Mutating a minibinder against a universal stress protein

The target is a universal stress protein from Halobacteria. Its site combines an exposed strand edge with a neighboring helix. The 64-residue binder pairs its fourth strand with that edge and rests its own helix alongside.

Target sequence: MERVLSVIEYNDRSKEMVREAGEIAAAIGAELVVLHVTSEEEFHDNQEQLNDSLASDTTMYSVEKAQEGAKQYAHDQSIELLGDLNVDVTPAGALGERRDEILSVANDHGCDFIFITGQKRSPTGKAIFGDDAQSIILNFDGSVVVRTK

Starting binder: DIYISESDYGKPILTITDKGTVRQEGNTLTFEAEKNGIIYRIDFKPDADISDVLEVLRQIIKLQ

This is the structural model for those sequences.
């Protein structure tokens, strides 16, 4: 058991999961990959905001900048959330379909576990997976930990 | 069912069994546990290293 992946998003639940993944990784002596995936929609929205700036006459928001920005976000969140832990953290960033990029990054880094948040709770309290979580569980050869709050 | 148990010098130790269940759907094994309203689910394959899965489970329980 060498590497685990956790996904950081903008919400508090993902930050709590990343912190927990870091604590687990530290305890078992595993390395942690912290991934942020920028969606195509977010990429498009960021381009529009930049184009609306009157001061932005030579600045381009490219695919490369989006990927680097995602990695920088993962890096900054790792310092904030995990800086007091004895764990080796590798930040990663990607642009694309969340489920596909999570699988690709986990495989490229040789991760044994993926830590993700669940999407919805049923009226009976059972975890209900979103399409991304279900796809990752079915297609990942390793183990998947889902936190549903 | 998967249970995590602790023993101590002649003292009874409660088996940590609350809310843990193992289910199988096709070729995927699932363990679920709930503590303090948070549900954790681990999905793994029959050929997974079960000692790794159990160690991750133990750490999840300790965090609570």

None of these binders has been made or tested, so all structures and binding effects are predictions. Each variant is built from, and compared with, the best design so far.

Q: Do lysine in place of Ile42, serine in place of Asp43 and isoleucine in place of Phe44 make a better predicted binder?

A: No, a worse one. Ile42 and Asp43 originally lie against target Val145 and Ile137, while Phe44 grazes target Ser143. The variant cannot be placed reliably, and no single mutation can be blamed.

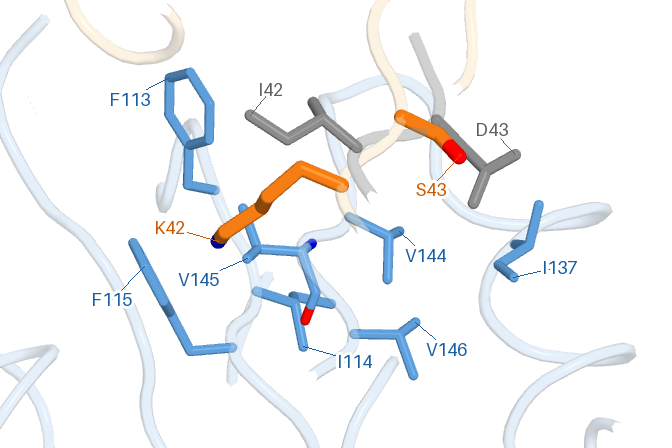
Ser43 and Lys42, overlaid on the earlier pose near target Ile137 and Val145, with old side chains gray, new ones orange and target residues blue. Only one of the repeated predictions is pictured each time, with dashes for its possible hydrogen bonds; the discussion ignores those that don't recur across predictions.

Q: Is the variant with only isoleucine in place of Phe44 predicted to bind more poorly than the starting design?

A: Yes, more poorly, again with no dependable pose. Losing a faint contact with target Ser143 hardly explains that; the ring may instead support the binder's own fold.

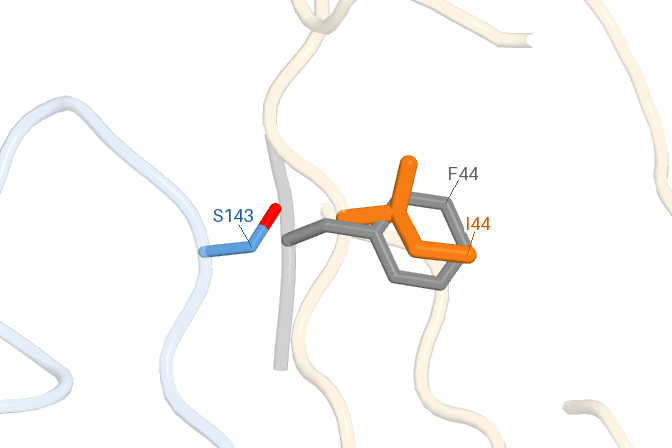
Isoleucine in place of Phe44, beside target Ser143.

Q: With glutamate in place of Phe44, does the modelled binder hold on any differently?

A: Yes, its hold weakens and its placement becomes uncertain. Neither a branched nor a charged side chain substitutes here, suggesting that the large aromatic ring matters.

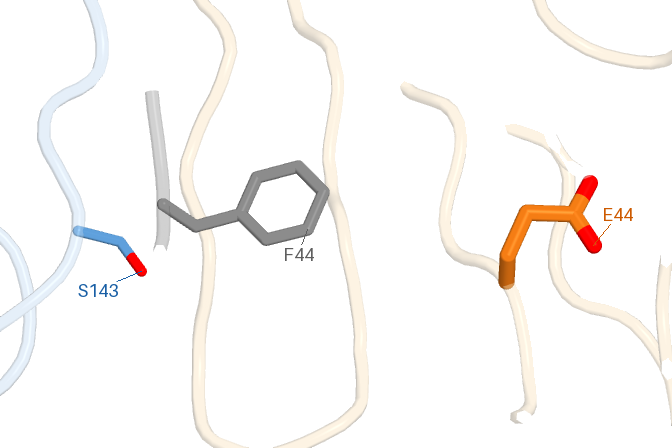
Glutamate in place of Phe44, overlaid on the earlier pose near target Ser143.

Q: Does histidine in place of Ile39 raise, lower or preserve predicted binding?

A: It roughly preserves it. The backbone pairing with target Thr148 survives, and histidine's side chain takes over a second hydrogen bond to that residue. Binder Glu34 gains a salt bridge to target Lys120, while binder Tyr40 stops packing against target Glu20. We keep isoleucine.

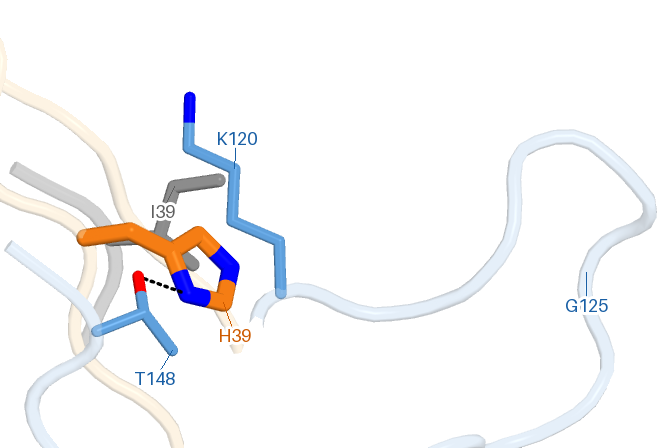
Histidine in place of Ile39, with target Lys120 and Thr148.

Q: How does predicted binding shift, if at all, with isoleucine in place of Thr28?

A: It shifts upward. Threonine, on the binder's third strand, only brushes target Ile137, whereas isoleucine nestles against target Ile137 and Leu138. A nonpolar side chain probably suits this greasy patch, although hydrogen bonds from binder Ile39 and Lys45 are lost. This becomes the best design so far.

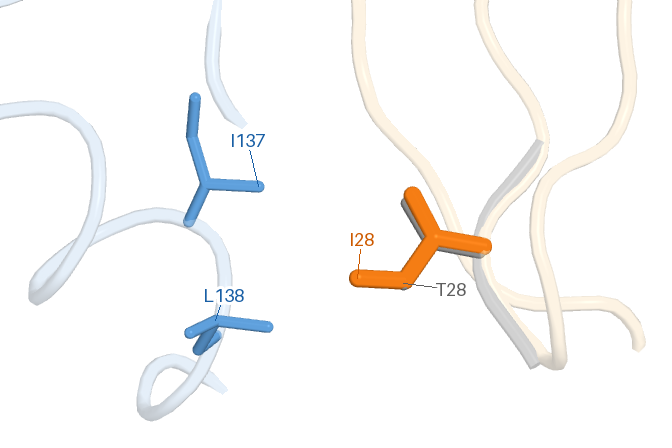
Isoleucine in place of Thr28, with target Ile137 and Leu138.

Q: Does phenylalanine in place of Lys45 improve the binder in prediction?

A: No, it makes it much worse, with no trustworthy pose. From its loop, lysine donates a hydrogen bond to the backbone of target Phe140, which a phenyl ring cannot do.

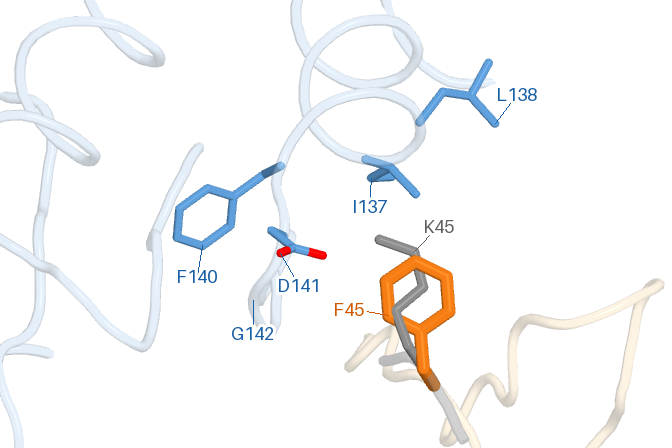
Phenylalanine in place of Lys45, near target Ile137 and Phe140.

Q: Is a variant with phenylalanine in place of Ile28, valine in place of Tyr40 and methionine in place of Val56 a poorer predicted binder?

A: Yes, far poorer, and its position is unresolved. Three contact points change together: Ile28 against target Ile137 and Leu138, Tyr40 hydrogen bonding to target Glu20, and Val56 against target Met1 and Phe113. Their effects cannot be separated.

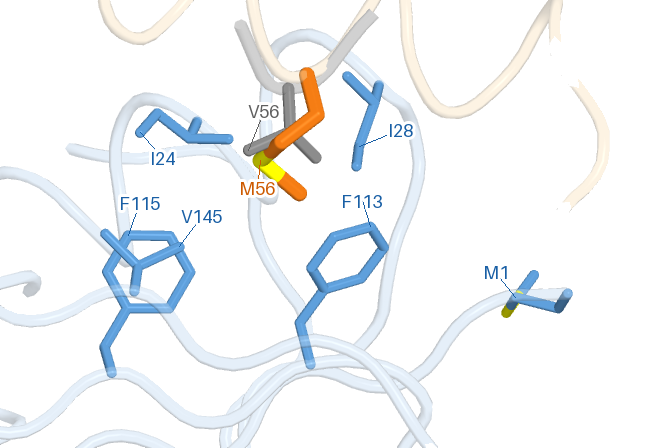
Methionine in place of Val56, near target Met1 and Phe113.

Q: If we put lysine in place of Arg41, does the predicted grip change?

A: Yes, it loosens. Both residues lie against target Phe129 and pair with the backbone of target Val146, so the contacts leave this unexplained. Arginine's flat guanidinium group may suit the aromatic neighbor better.

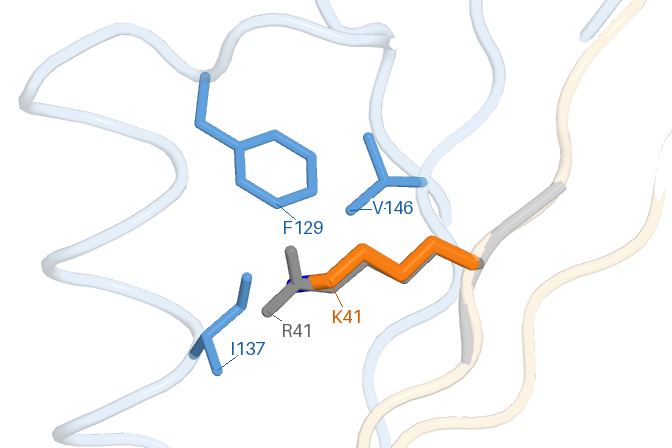
Lysine in place of Arg41, with target Phe129 and Val146.

Q: Do glutamate in place of Arg23, threonine in place of Ile28 and isoleucine in place of Leu54 raise, lower or preserve computed binding?

A: They lower it. The new glutamate forms a salt bridge with target Lys126, and position 54 stays off the interface. Threonine gives up the packing against target Ile137 and Leu138, a plausible cost given the earlier gain from isoleucine alone.

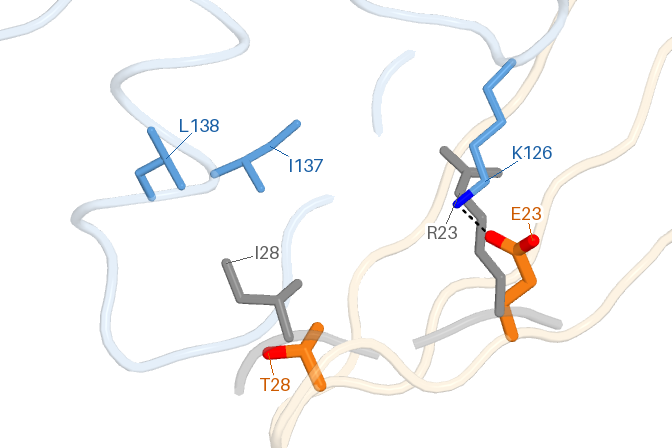
Thr28 and Glu23 of the binder, with target Lys126, Ile137 and Leu138.

Q: Which way does predicted binding move with methionine in place of Ile28, histidine in place of Tyr40 and alanine in place of Val56?

A: Sharply downward, leaving no reliable pose. Alanine offers target Phe113 less surface, histidine may miss tyrosine's bond to target Glu20, and methionine reshapes the contact with target Ile137. Any could contribute.

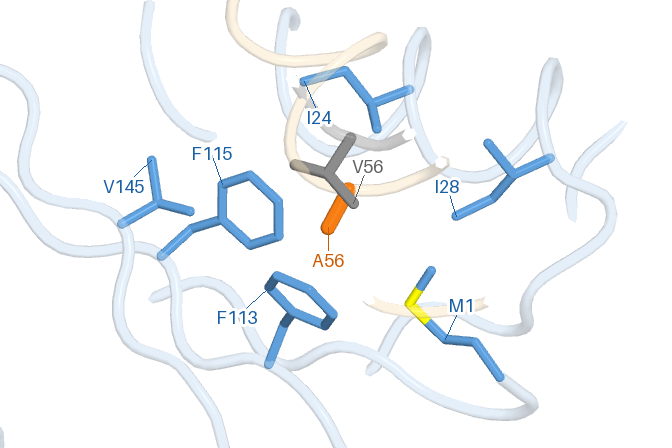
Alanine in place of Val56, overlaid on the earlier pose near target Met1 and Phe113.

Q: Does isoleucine in place of Val56 give a better modelled binder?

A: No, a worse one. This helix position keeps target Phe113 but trades target Met1 for Phe115. The extra carbon may crowd a spot that valine already fills.

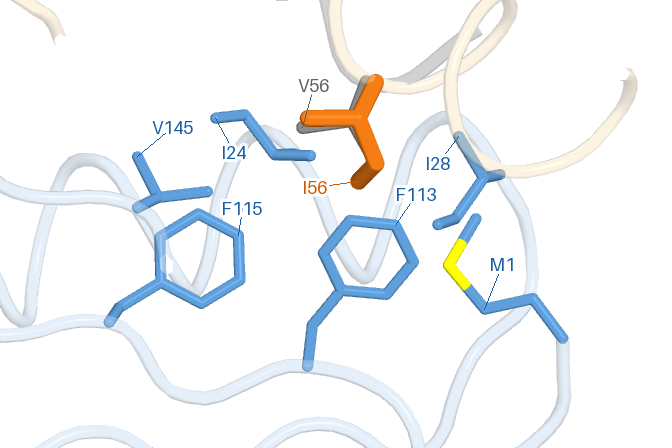
Isoleucine in place of Val56, with target Met1, Phe113 and Phe115.

Q: Is the variant with valine in place of Ile13, isoleucine in place of Leu29 and aspartate in place of Glu34 expected to bind less well?

A: No, far better. None of the new residues touches the target steadily, and Glu34's salt bridge to target Arg121 disappears. Elsewhere, binder Ile39 and Lys45 regain hydrogen bonds to target Thr148 and Ile137, binder Val56 reaches target Phe115, and binder Ile28 leaves target Leu138. Subtle repacking may seat the binder better, though no mutation can be singled out. We carry all three forward.

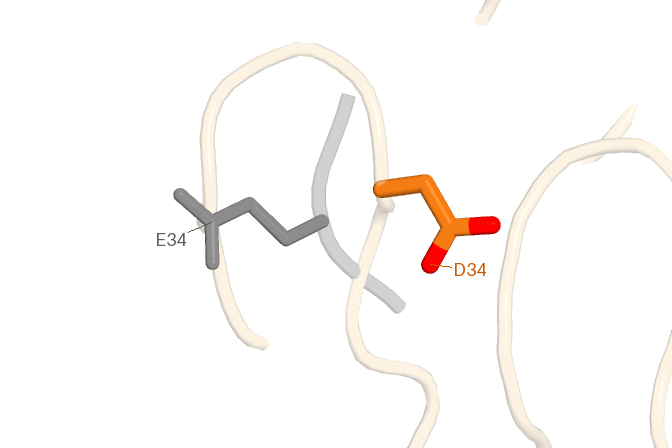
Aspartate in place of Glu34, with the old binder overlaid on the new pose and no target residue close enough to draw.

Q: On this new background, does phenylalanine in place of Lys45 alter the predicted hold?

A: Yes, it weakens greatly. Lysine's hydrogen bonds to the backbone of target Ile137 and Phe140 vanish, the ring finds no steady partner, and the binder shifts. Lysine probably anchors this end of the strand.

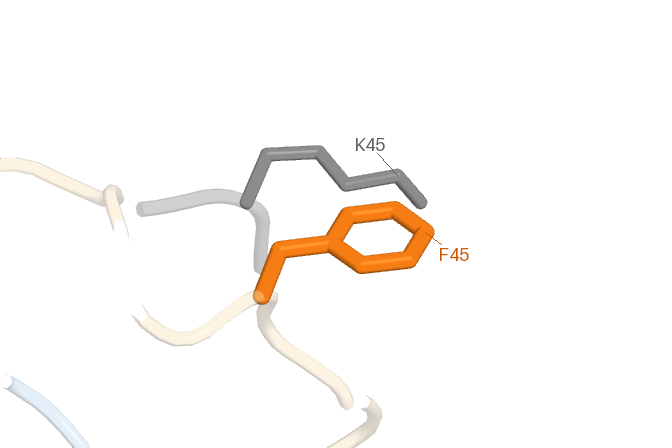
Phenylalanine in place of Lys45, with the old binder overlaid on the new pose and no target residue close enough to draw.

Q: Do histidine in place of Asp43, methionine in place of Asp52 and valine in place of Glu55 strengthen, weaken or preserve predicted binding?

A: They leave it about level. Histidine retains the contacts with target Ile137 and Val144, and valine still meets target Ile28. Methionine exchanges a hydrogen bond to target Met1 for packing against target Glu2 and Phe113. These acids seem replaceable together, but we keep them.

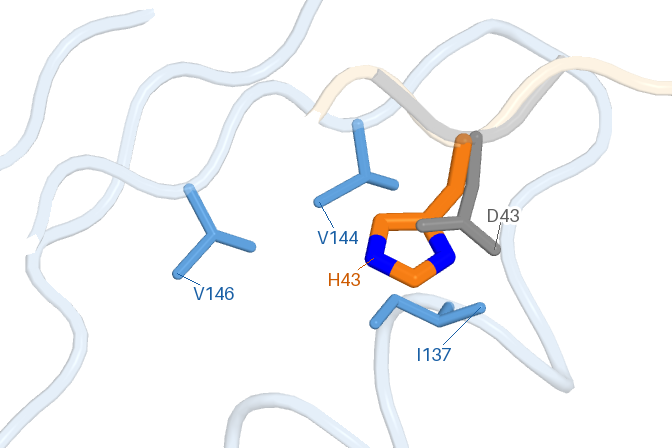
Histidine in place of Asp43, with target Ile137 and Val144.

Q: How does computed binding shift with tyrosine in place of Ile38, alanine in place of Phe44 and arginine in place of Leu63?

A: It falls steeply, and no convincing pose emerges. Ile38 ordinarily rests on target Arg147, and Leu63 on target Glu20, Glu23 and Ile24. Removing the Phe44 ring fits earlier losses, but the other mutations may also hurt.

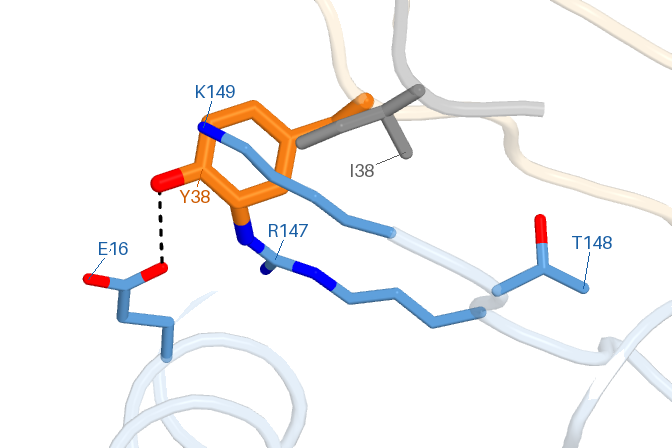
Tyrosine in place of Ile38, near target Arg147 and Thr148.

Q: Does serine in place of Asp43, by itself, make a better predicted binder?

A: No, a much worse one. Serine still touches target Ile137 and pairs with target Val144, but binder Lys45 loses its hydrogen bond to target Ile137. Perhaps so small a side chain supports this corner poorly.

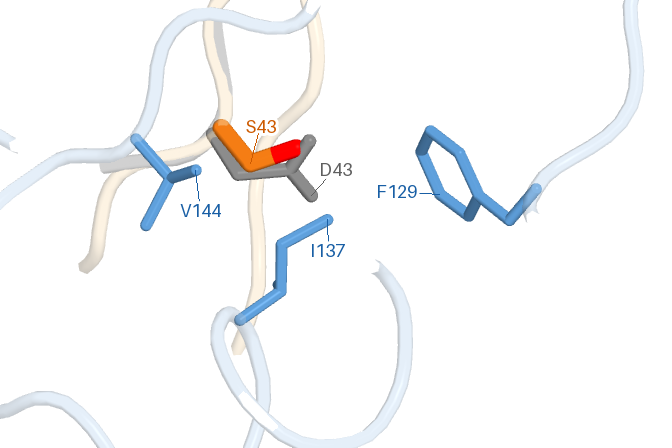
Serine in place of Asp43, with target Phe129, Ile137 and Val144.

Q: Is the variant with isoleucine in place of Asp43 a poorer predicted binder?

A: No, a roughly equivalent one. Isoleucine keeps aspartate's contacts and adds target Phe129. With aspartate, histidine and isoleucine tolerated but serine not, size appears to matter more than charge. Aspartate stays.

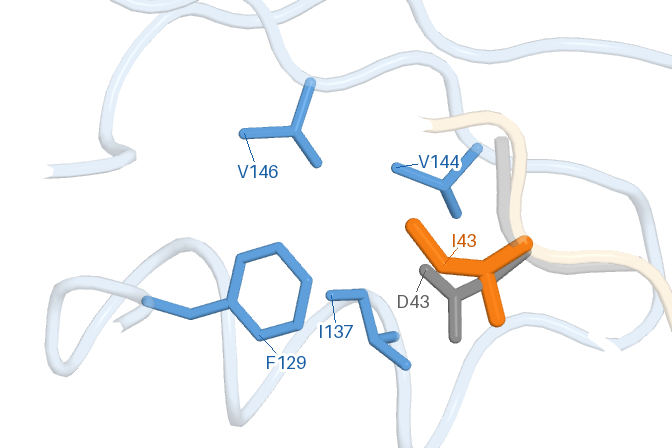
Isoleucine in place of Asp43, with target Phe129, Ile137 and Val144.

Q: With alanine in place of Phe44, methionine in place of Lys45 and glutamate in place of Leu63, does the modelled binder hold on differently?

A: Yes, far more weakly, with no credible placement. The ring is gone, methionine cannot donate lysine's hydrogen bonds, and glutamate may repel target Glu20 and Glu23. Their individual costs are unknown.

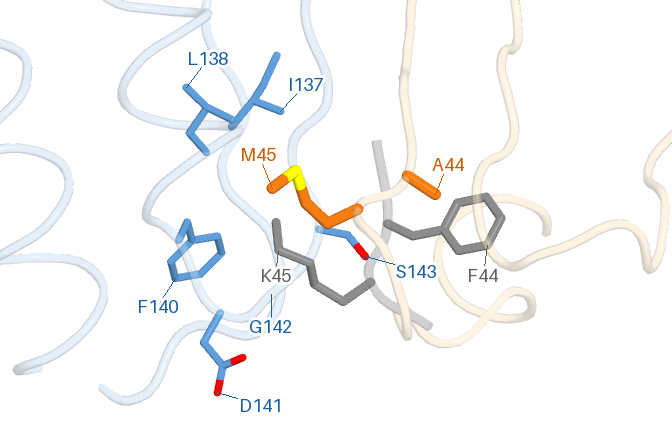
Met45 and Ala44, overlaid on the earlier pose near target Ile137, Phe140 and Ser143.

The best design overall carries valine in place of Ile13, isoleucine in place of Thr28, isoleucine in place of Leu29 and aspartate in place of Glu34. It is predicted to bind far better than the start, through a confidently modelled interface.

Final binder: DIYISESDYGKPVLTITDKGTVRQEGNIITFEADKNGIIYRIDFKPDADISDVLEVLRQIIKLQ

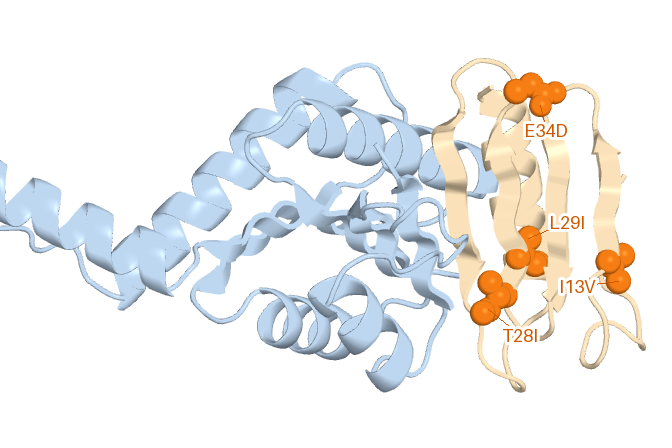
The final complex, target pale blue and binder pale orange, with side chains that differ from the start as orange spheres.

For this target, the predictions favor a binder strand whose positions 39, 41 and 43 pair with the backbone of target Thr148, Val146 and Val144. They favor arginine at 41 against target Phe129, something larger than serine at 43, phenylalanine at 44, and lysine at 45 bonding to the backbone of target Ile137 and Phe140. Isoleucine is preferred over threonine at 28, and compact valine over isoleucine at 56, beside target Phe113.

Binder Ile38, Tyr40, Ile42 and Leu63 supply further packing, with tyrosine also bonding to target Glu20, though none is varied alone. Conservative mutations away from the interface are worth exploring. The predictions argue against removing the ring at 44, putting a nonpolar residue at 45, or assuming that an added salt bridge means tighter binding.